Interviewer: The target is a barstar (barnase inhibitor) domain-containing protein from Mycobacteriales, possibly just one domain of it: MTIALSQFLAPQLAPAPSVRGSAPVFGALDVGAPEFSGVRYQAPSGYRVRELRGKKMRTVAGVLDEFAAALQFPYYFGANKDAFDDCLRDLDDYLGSAEGYVVVIRDADQLLADAPQERAWLAEALSETADYWWQREIVFRVVVQGATEGLPSIGLHL

The starting minibinder is: MSPEQRRELKRLEKLAKRARELIEHLEDALEGDTTASPQEREAVFQFLQQQKAFLAAVRARIAAL

Predicted complex (target, then binder):
Amino acid sequence: MTIALSQFLAPQLAPAPSVRGSAPVFGALDVGAPEFSGVRYQAPSGYRVRELRGKKMRTVAGVLDEFAAALQFPYYFGANKDAFDDCLRDLDDYLGSAEGYVVVIRDADQLLADAPQERAWLAEALSETADYWWQREIVFRVVVQGATEGLPSIGLHL
Amino acid sequence: MSPEQRRELKRLEKLAKRARELIEHLEDALEGDTTASPQEREAVFQFLQQQKAFLAAVRARIAAL
């Protein structure tokens, strides 16, 4: 079962105040590198799209470093999980105000491949981030190249 | 109704139509797709719930015009 990438990235309205914790984060595109490069052109105007390299993120430290570089976390970023959560809630300070923030990850089979038990941590951290922004009527989505065990995702097509 | 309100109504009605169509697609997929993992099915279910919340929010804004 798949949905169109454009449907996955579509704008959202804030939920009722009592609605919590249901935003999906990961959409998986099973396409080659040339087709995956096109994802940035499918995002609505007003979105910020940042590309991350799965090959650089085989460990938690790699995830922290690659996110910090790609999302322009401040120089005082402490490179730990708590600082990571805080920075993901301040993306407008780093990337500017936007209607959506889209993280695209190449080679997602490499993501935390040296620490696969940490994939649940990353999935939860990004899901909480998506809920934070959803409450503010801002889209937060992660599009991954390929599917990875331990990262629940919706299948996407172009 | 003002011209501004009329434009907003048309925008909201288009959003509601797209949301309804997506909700139907996702519900049909969950009913018919036996090949998805439990994790994939949960992700689709969560996305479906988000689309239902979006549709409810759109309808609330229409009612407030």

Designer: Every structure and binding effect here is a computed prediction, a plausible guess rather than a measurement.

Interviewer: The binder's L26, in helix 1, only grazes the target's I3. Is it true that L26→Y would leave binding unaffected?

Designer: No, binding is predicted to drop. The tyrosine rests against the target's I3 and hydrogen-bonds to Q7, and the binder's A36 and A43 gain contacts. But the binder's A29 loses target M1, F47 loses target F8, and Q50 loses its hydrogen bond to target R141. Fitting the ring probably shifts the interface. The starting design remains the parent, the sequence each new variant is made from.

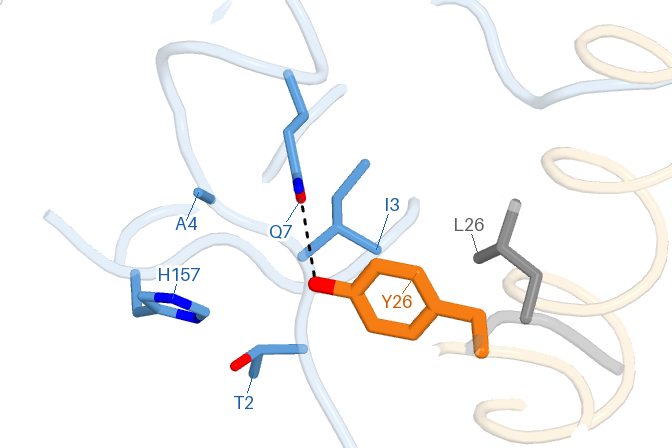
L26→Y near the target's I3 and Q7, with the old side chain gray, the new one orange and target residues blue. Dashes in these pictures mark polar contacts in a single prediction; the text counts only contacts that most of the models share.

Interviewer: The binder's Q51, in helix 2, brushes the target's Q12. What verdict would you give Q51→N?

Designer: Unfavourable; predicted binding goes down. Asparagine makes no lasting contact with the target. It keeps the amide but is one carbon shorter, so it may simply lack the reach.

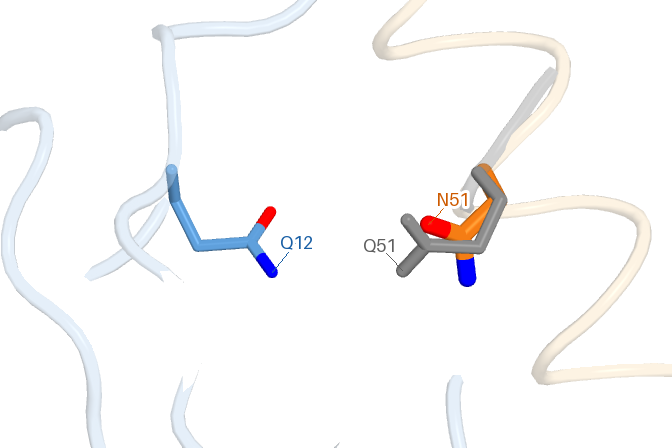
Q51→N beside the target's Q12.

Interviewer: A29, in the binder's helix 1, sits against the target's M1. Relative to the parent, is the A29→R variant a tighter or a looser binder?

Designer: Looser, by prediction. Arginine still touches M1, so the contacts don't explain the loss. A long, charged side chain may be a poor partner for methionine.

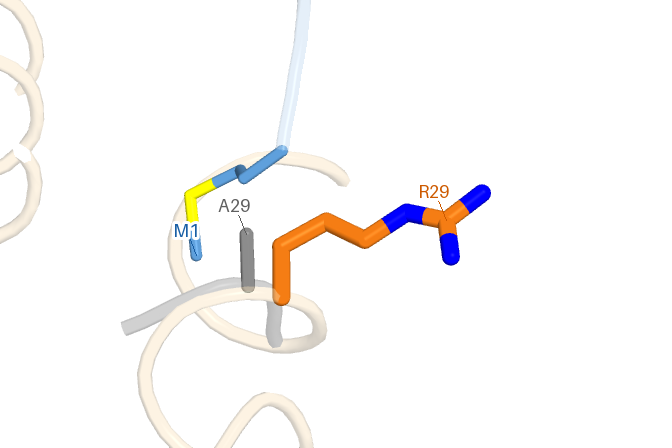
A29→R beside the target's M1.

Interviewer: The binder's F47, in helix 2, nestles among the target's I3, F8, P24 and I154. If F47→Y were made, would binding suffer?

Designer: Yes, it is predicted to suffer badly. Tyrosine keeps I3 and I154 and hydrogen-bonds to the backbone of target Q7, but loses F8 and P24. This hydrophobic pocket seems unable to take a polar group without displacing the ring.

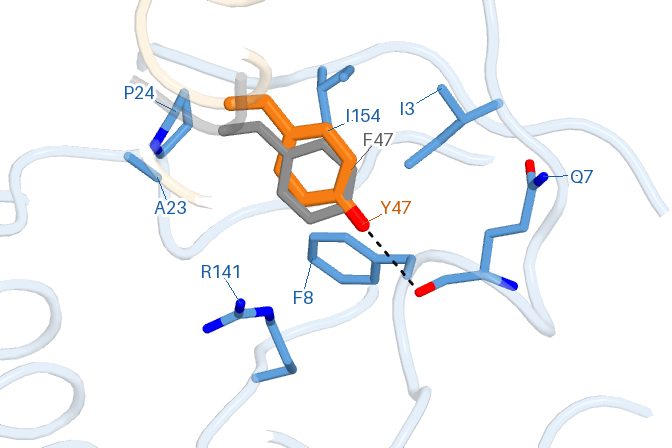
F47→Y among the target's I3, Q7, F8, P24 and I154.

Interviewer: Q50, on the same binder helix, touches the target's Q12, A23, P24 and W134 and hydrogen-bonds to R141. What's Q50→S likely to do to binding?

Designer: Likely nothing much. Serine keeps only P24 and W134, yet the variant comes out about level with the parent, which stays. The glutamine's hydrogen bond may earn little more than it costs to pull polar groups away from water.

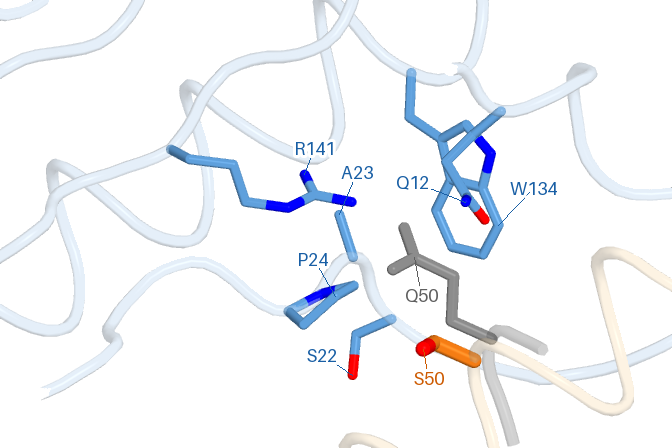
Q50→S near the target's Q12, A23, P24, W134 and R141.

Interviewer: The binder's H25, in helix 1, lightly touches the target's T2 and I3. Is it true that H25→N would leave binding unaffected?

Designer: No, binding is expected to drop. Asparagine has no persistent contact with the target. The larger histidine ring probably bridges a gap to the target's N-terminal stretch that asparagine cannot.

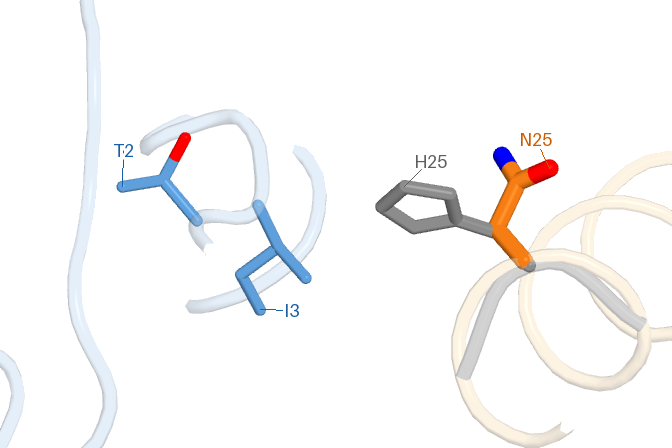
H25→N near the target's T2 and I3.

Interviewer: Back to the binder's F47, surrounded by the target's I3, F8, P24 and I154. What verdict would you give F47→H?

Designer: Strongly unfavourable; predicted binding falls a long way. The complex has no reliable modelled arrangement, so I can't describe new contacts. Histidine and tyrosine both bring polarity to this site, which suggests that being aromatic isn't enough and the ring must also be nonpolar.

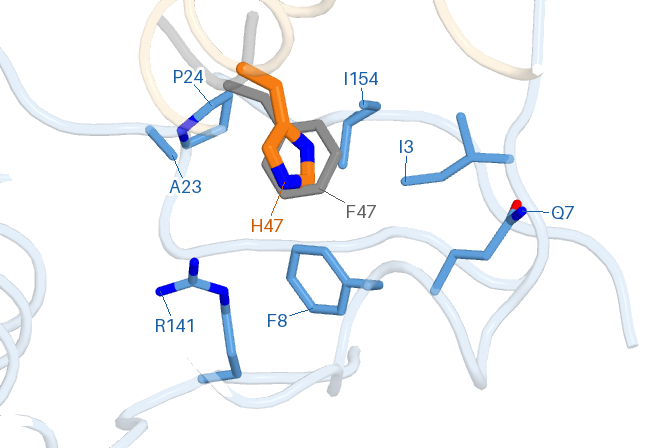
F47→H with the target's I3, F8, P24 and I154.

Interviewer: A57, in the binder's helix 2, lies against the target's L13. Is the A57→M variant tighter or looser than the parent?

Designer: The prediction is looser. Methionine keeps L13 and also reaches the target's P15 and A16, so lost contacts aren't the cause. Perhaps restraining a flexible side chain against that loop costs more than it returns.

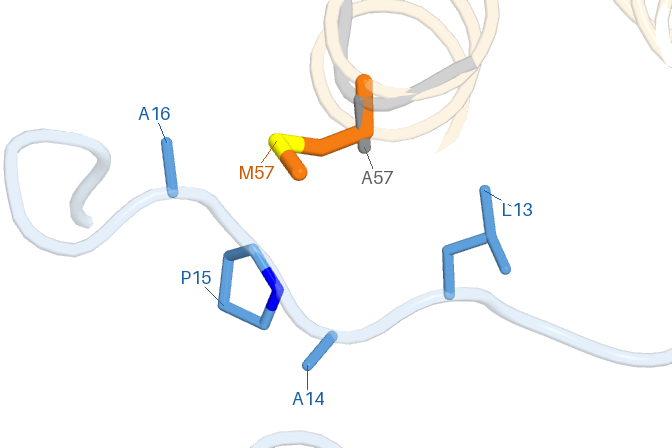
A57→M along the target's L13, A14, P15 and A16.

Interviewer: The binder's L22, in helix 1, leans on the target's Q7. If L22→F were made, would binding suffer?

Designer: Yes, predicted binding suffers. Phenylalanine touches the same Q7 and gains no new partner. The contacts give no clear reason, though a flat, rigid ring may fit less well than branched leucine.

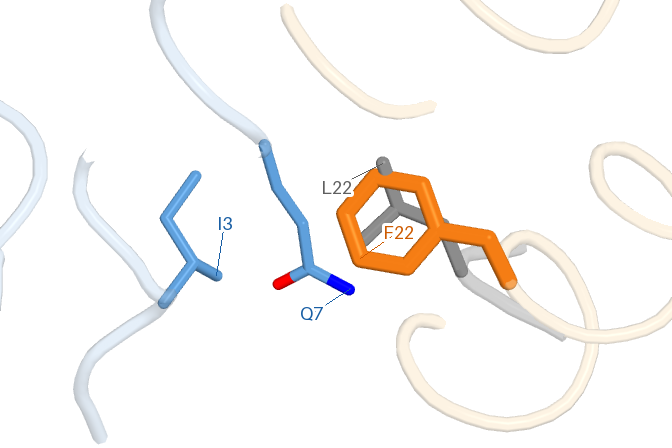
L22→F near the target's I3 and Q7.

Interviewer: F54, in the binder's helix 2, lies against the target's Q12 and L13. What's F54→W likely to do?

Designer: Likely diminish binding sharply. Tryptophan keeps both neighbours and adds the target's P11, but more contact needn't mean a better fit. I suspect the double ring is too bulky to settle against this loop.

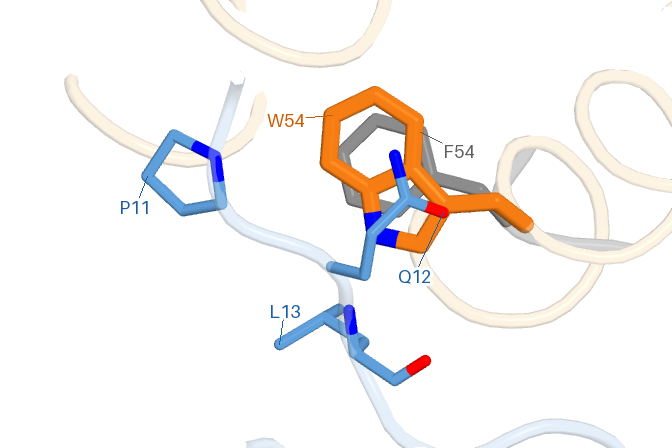
F54→W against the target's P11, Q12 and L13.

Interviewer: Take the binder's Q50 again, with its hydrogen bond to target R141 and its contacts with Q12, A23, P24 and W134. Is it true that Q50→G would leave binding unaffected?

Designer: Yes, essentially unaffected in the prediction, and the parent stays. Glycine just skims the target's A23 and W134, while the binder's L22 picks up target I3. Together with the serine result, this suggests that the glutamine side chain is dispensable, however well connected it looks.

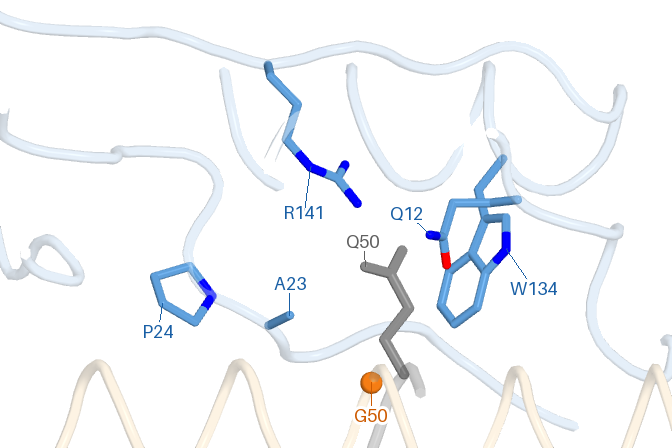
Q50→G near the target's Q12, A23, P24, W134 and R141.

Interviewer: The binder's E40, early in helix 2, makes glancing contact with the target's S153. What verdict would you give E40→N?

Designer: Favourable; predicted binding goes up. Asparagine hydrogen-bonds to the backbone of S153. Its short, neutral amide can donate as well as accept a hydrogen bond, which probably suits this stretch of backbone better than glutamate's charged tip. This variant becomes the parent.

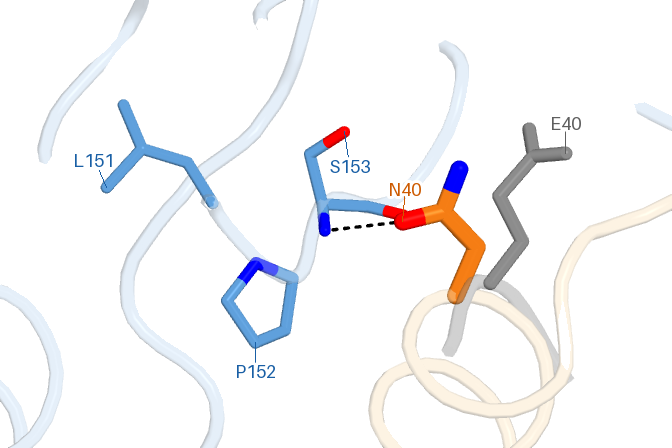
E40→N beside the target's L151, P152 and S153.

Interviewer: The binder's L22 rests on the target's Q7. Relative to the new parent, is the L22→H variant tighter or looser?

Designer: Much looser, as modelled. Histidine still touches Q7, and the binder's D33, A43 and F47 gain contacts, but its H25 loses a hydrogen bond that the parent makes to the backbone of target T2. Both rings tried here fare worse than leucine, so shape probably matters, and histidine's polarity may add to the penalty.

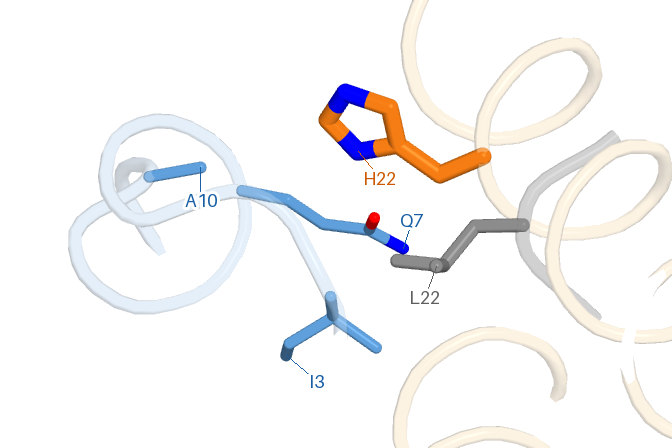
L22→H near the target's I3, Q7 and A10.

Interviewer: Return to the binder's Q51, just within reach of the target's Q12. If Q51→F were made, would binding suffer?

Designer: Yes, a large loss is predicted. The ring only skims the target's Q7 and Q12. The binder's L26, D33 and V58 gain contacts, while its Q46 loses target S22. Given the asparagine result too, this spot seems to need both glutamine's length and its polar tip.

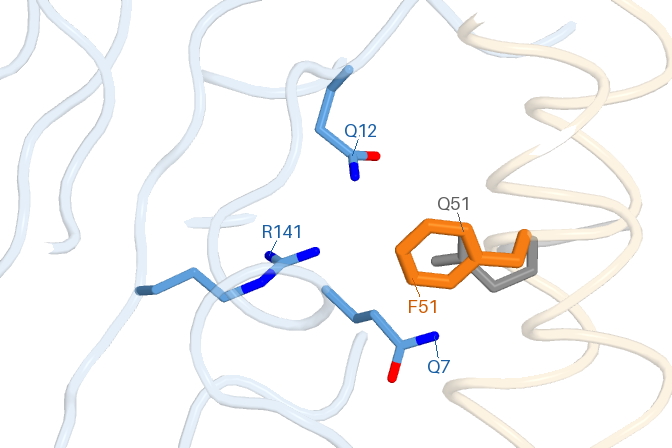
Q51→F near the target's Q7, Q12 and R141.

Interviewer: And the binder's A29, against the target's M1: what's A29→H likely to do?

Designer: Likely nothing, so the parent stays. Histidine keeps the M1 contact. The binder's H25 also comes to rest on M1 but loses its hydrogen bond to the target's T2 backbone, perhaps an even trade. There is evidently room here, so arginine's trouble may be its charge or length.

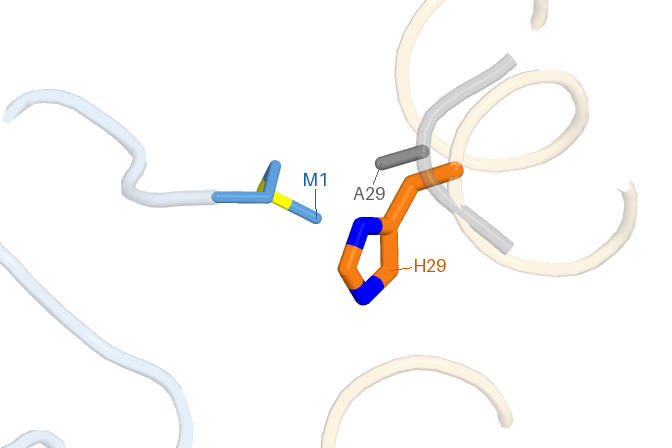
A29→H beside the target's M1.

Interviewer: The binder's F54 sits against the target's Q12 and L13. Is it true that F54→H would leave binding unaffected?

Designer: No, binding is predicted to rise. Histidine keeps both contacts and hydrogen-bonds to the backbone of L13. The binder's Q51 now hydrogen-bonds to target Q12 and its V58 gains contact with L13, although its Q46 loses target S22. Unlike bulky tryptophan, a compact polar ring can apparently lie against this loop and pair with its backbone. The change is kept.

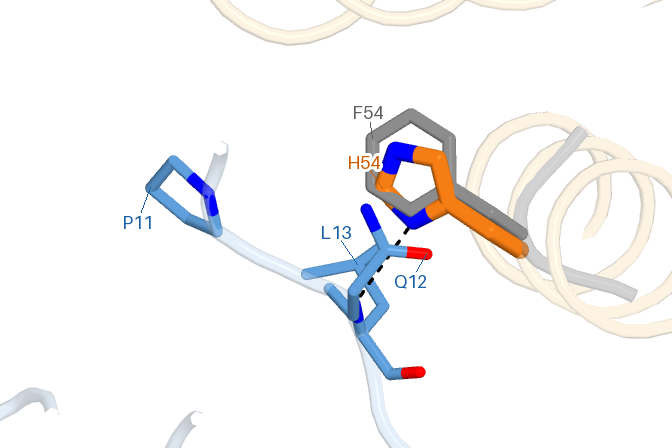
F54→H against the target's P11, Q12 and L13.

Interviewer: Which design comes out best overall?

Designer: The one carrying E40→N/F54→H. It is predicted to bind far better than the start, with a confidently modelled interface. Its sequence is: MSPEQRRELKRLEKLAKRARELIEHLEDALEGDTTASPQNREAVFQFLQQQKAHLAAVRARIAAL

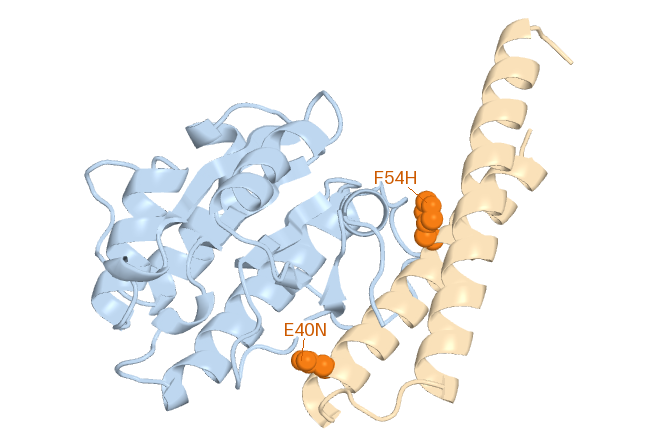
The whole final complex, with the target pale blue, the binder pale orange and the side chains changed by E40→N/F54→H as orange spheres.

Interviewer: So what does this target want from a binder?

Designer: The predictions favour a nonpolar anchor with compact polar groups on either side. Helix 2 supplies the anchor, F47, in the pocket formed by the target's I3, F8, P24 and I154. They favour asparagine at binder position 40 and histidine at 54, bonding to the backbone of target S153 and L13 respectively, and glutamine at 51 to reach target Q12. In helix 1, they favour leucine at 22 and 26 and histidine at 25, along the target's N-terminal stretch.

Binder position 50 tolerates serine or glycine, and 29 takes alanine or histidine. The binder's D33 hydrogen bond to the backbone of target M1 and its R61 salt bridge to target E137 appear in both the starting and final models, but their worth is untested.

The predictions argue against polar rings at binder position 47, rings at 22, 26 or 51, shortening 25 or 51 to asparagine, arginine at 29, tryptophan at 54 and methionine at 57. On this surface they favour well-placed hydrogen bonds to loop backbone over added bulk, provided the hydrophobic anchor stays undisturbed.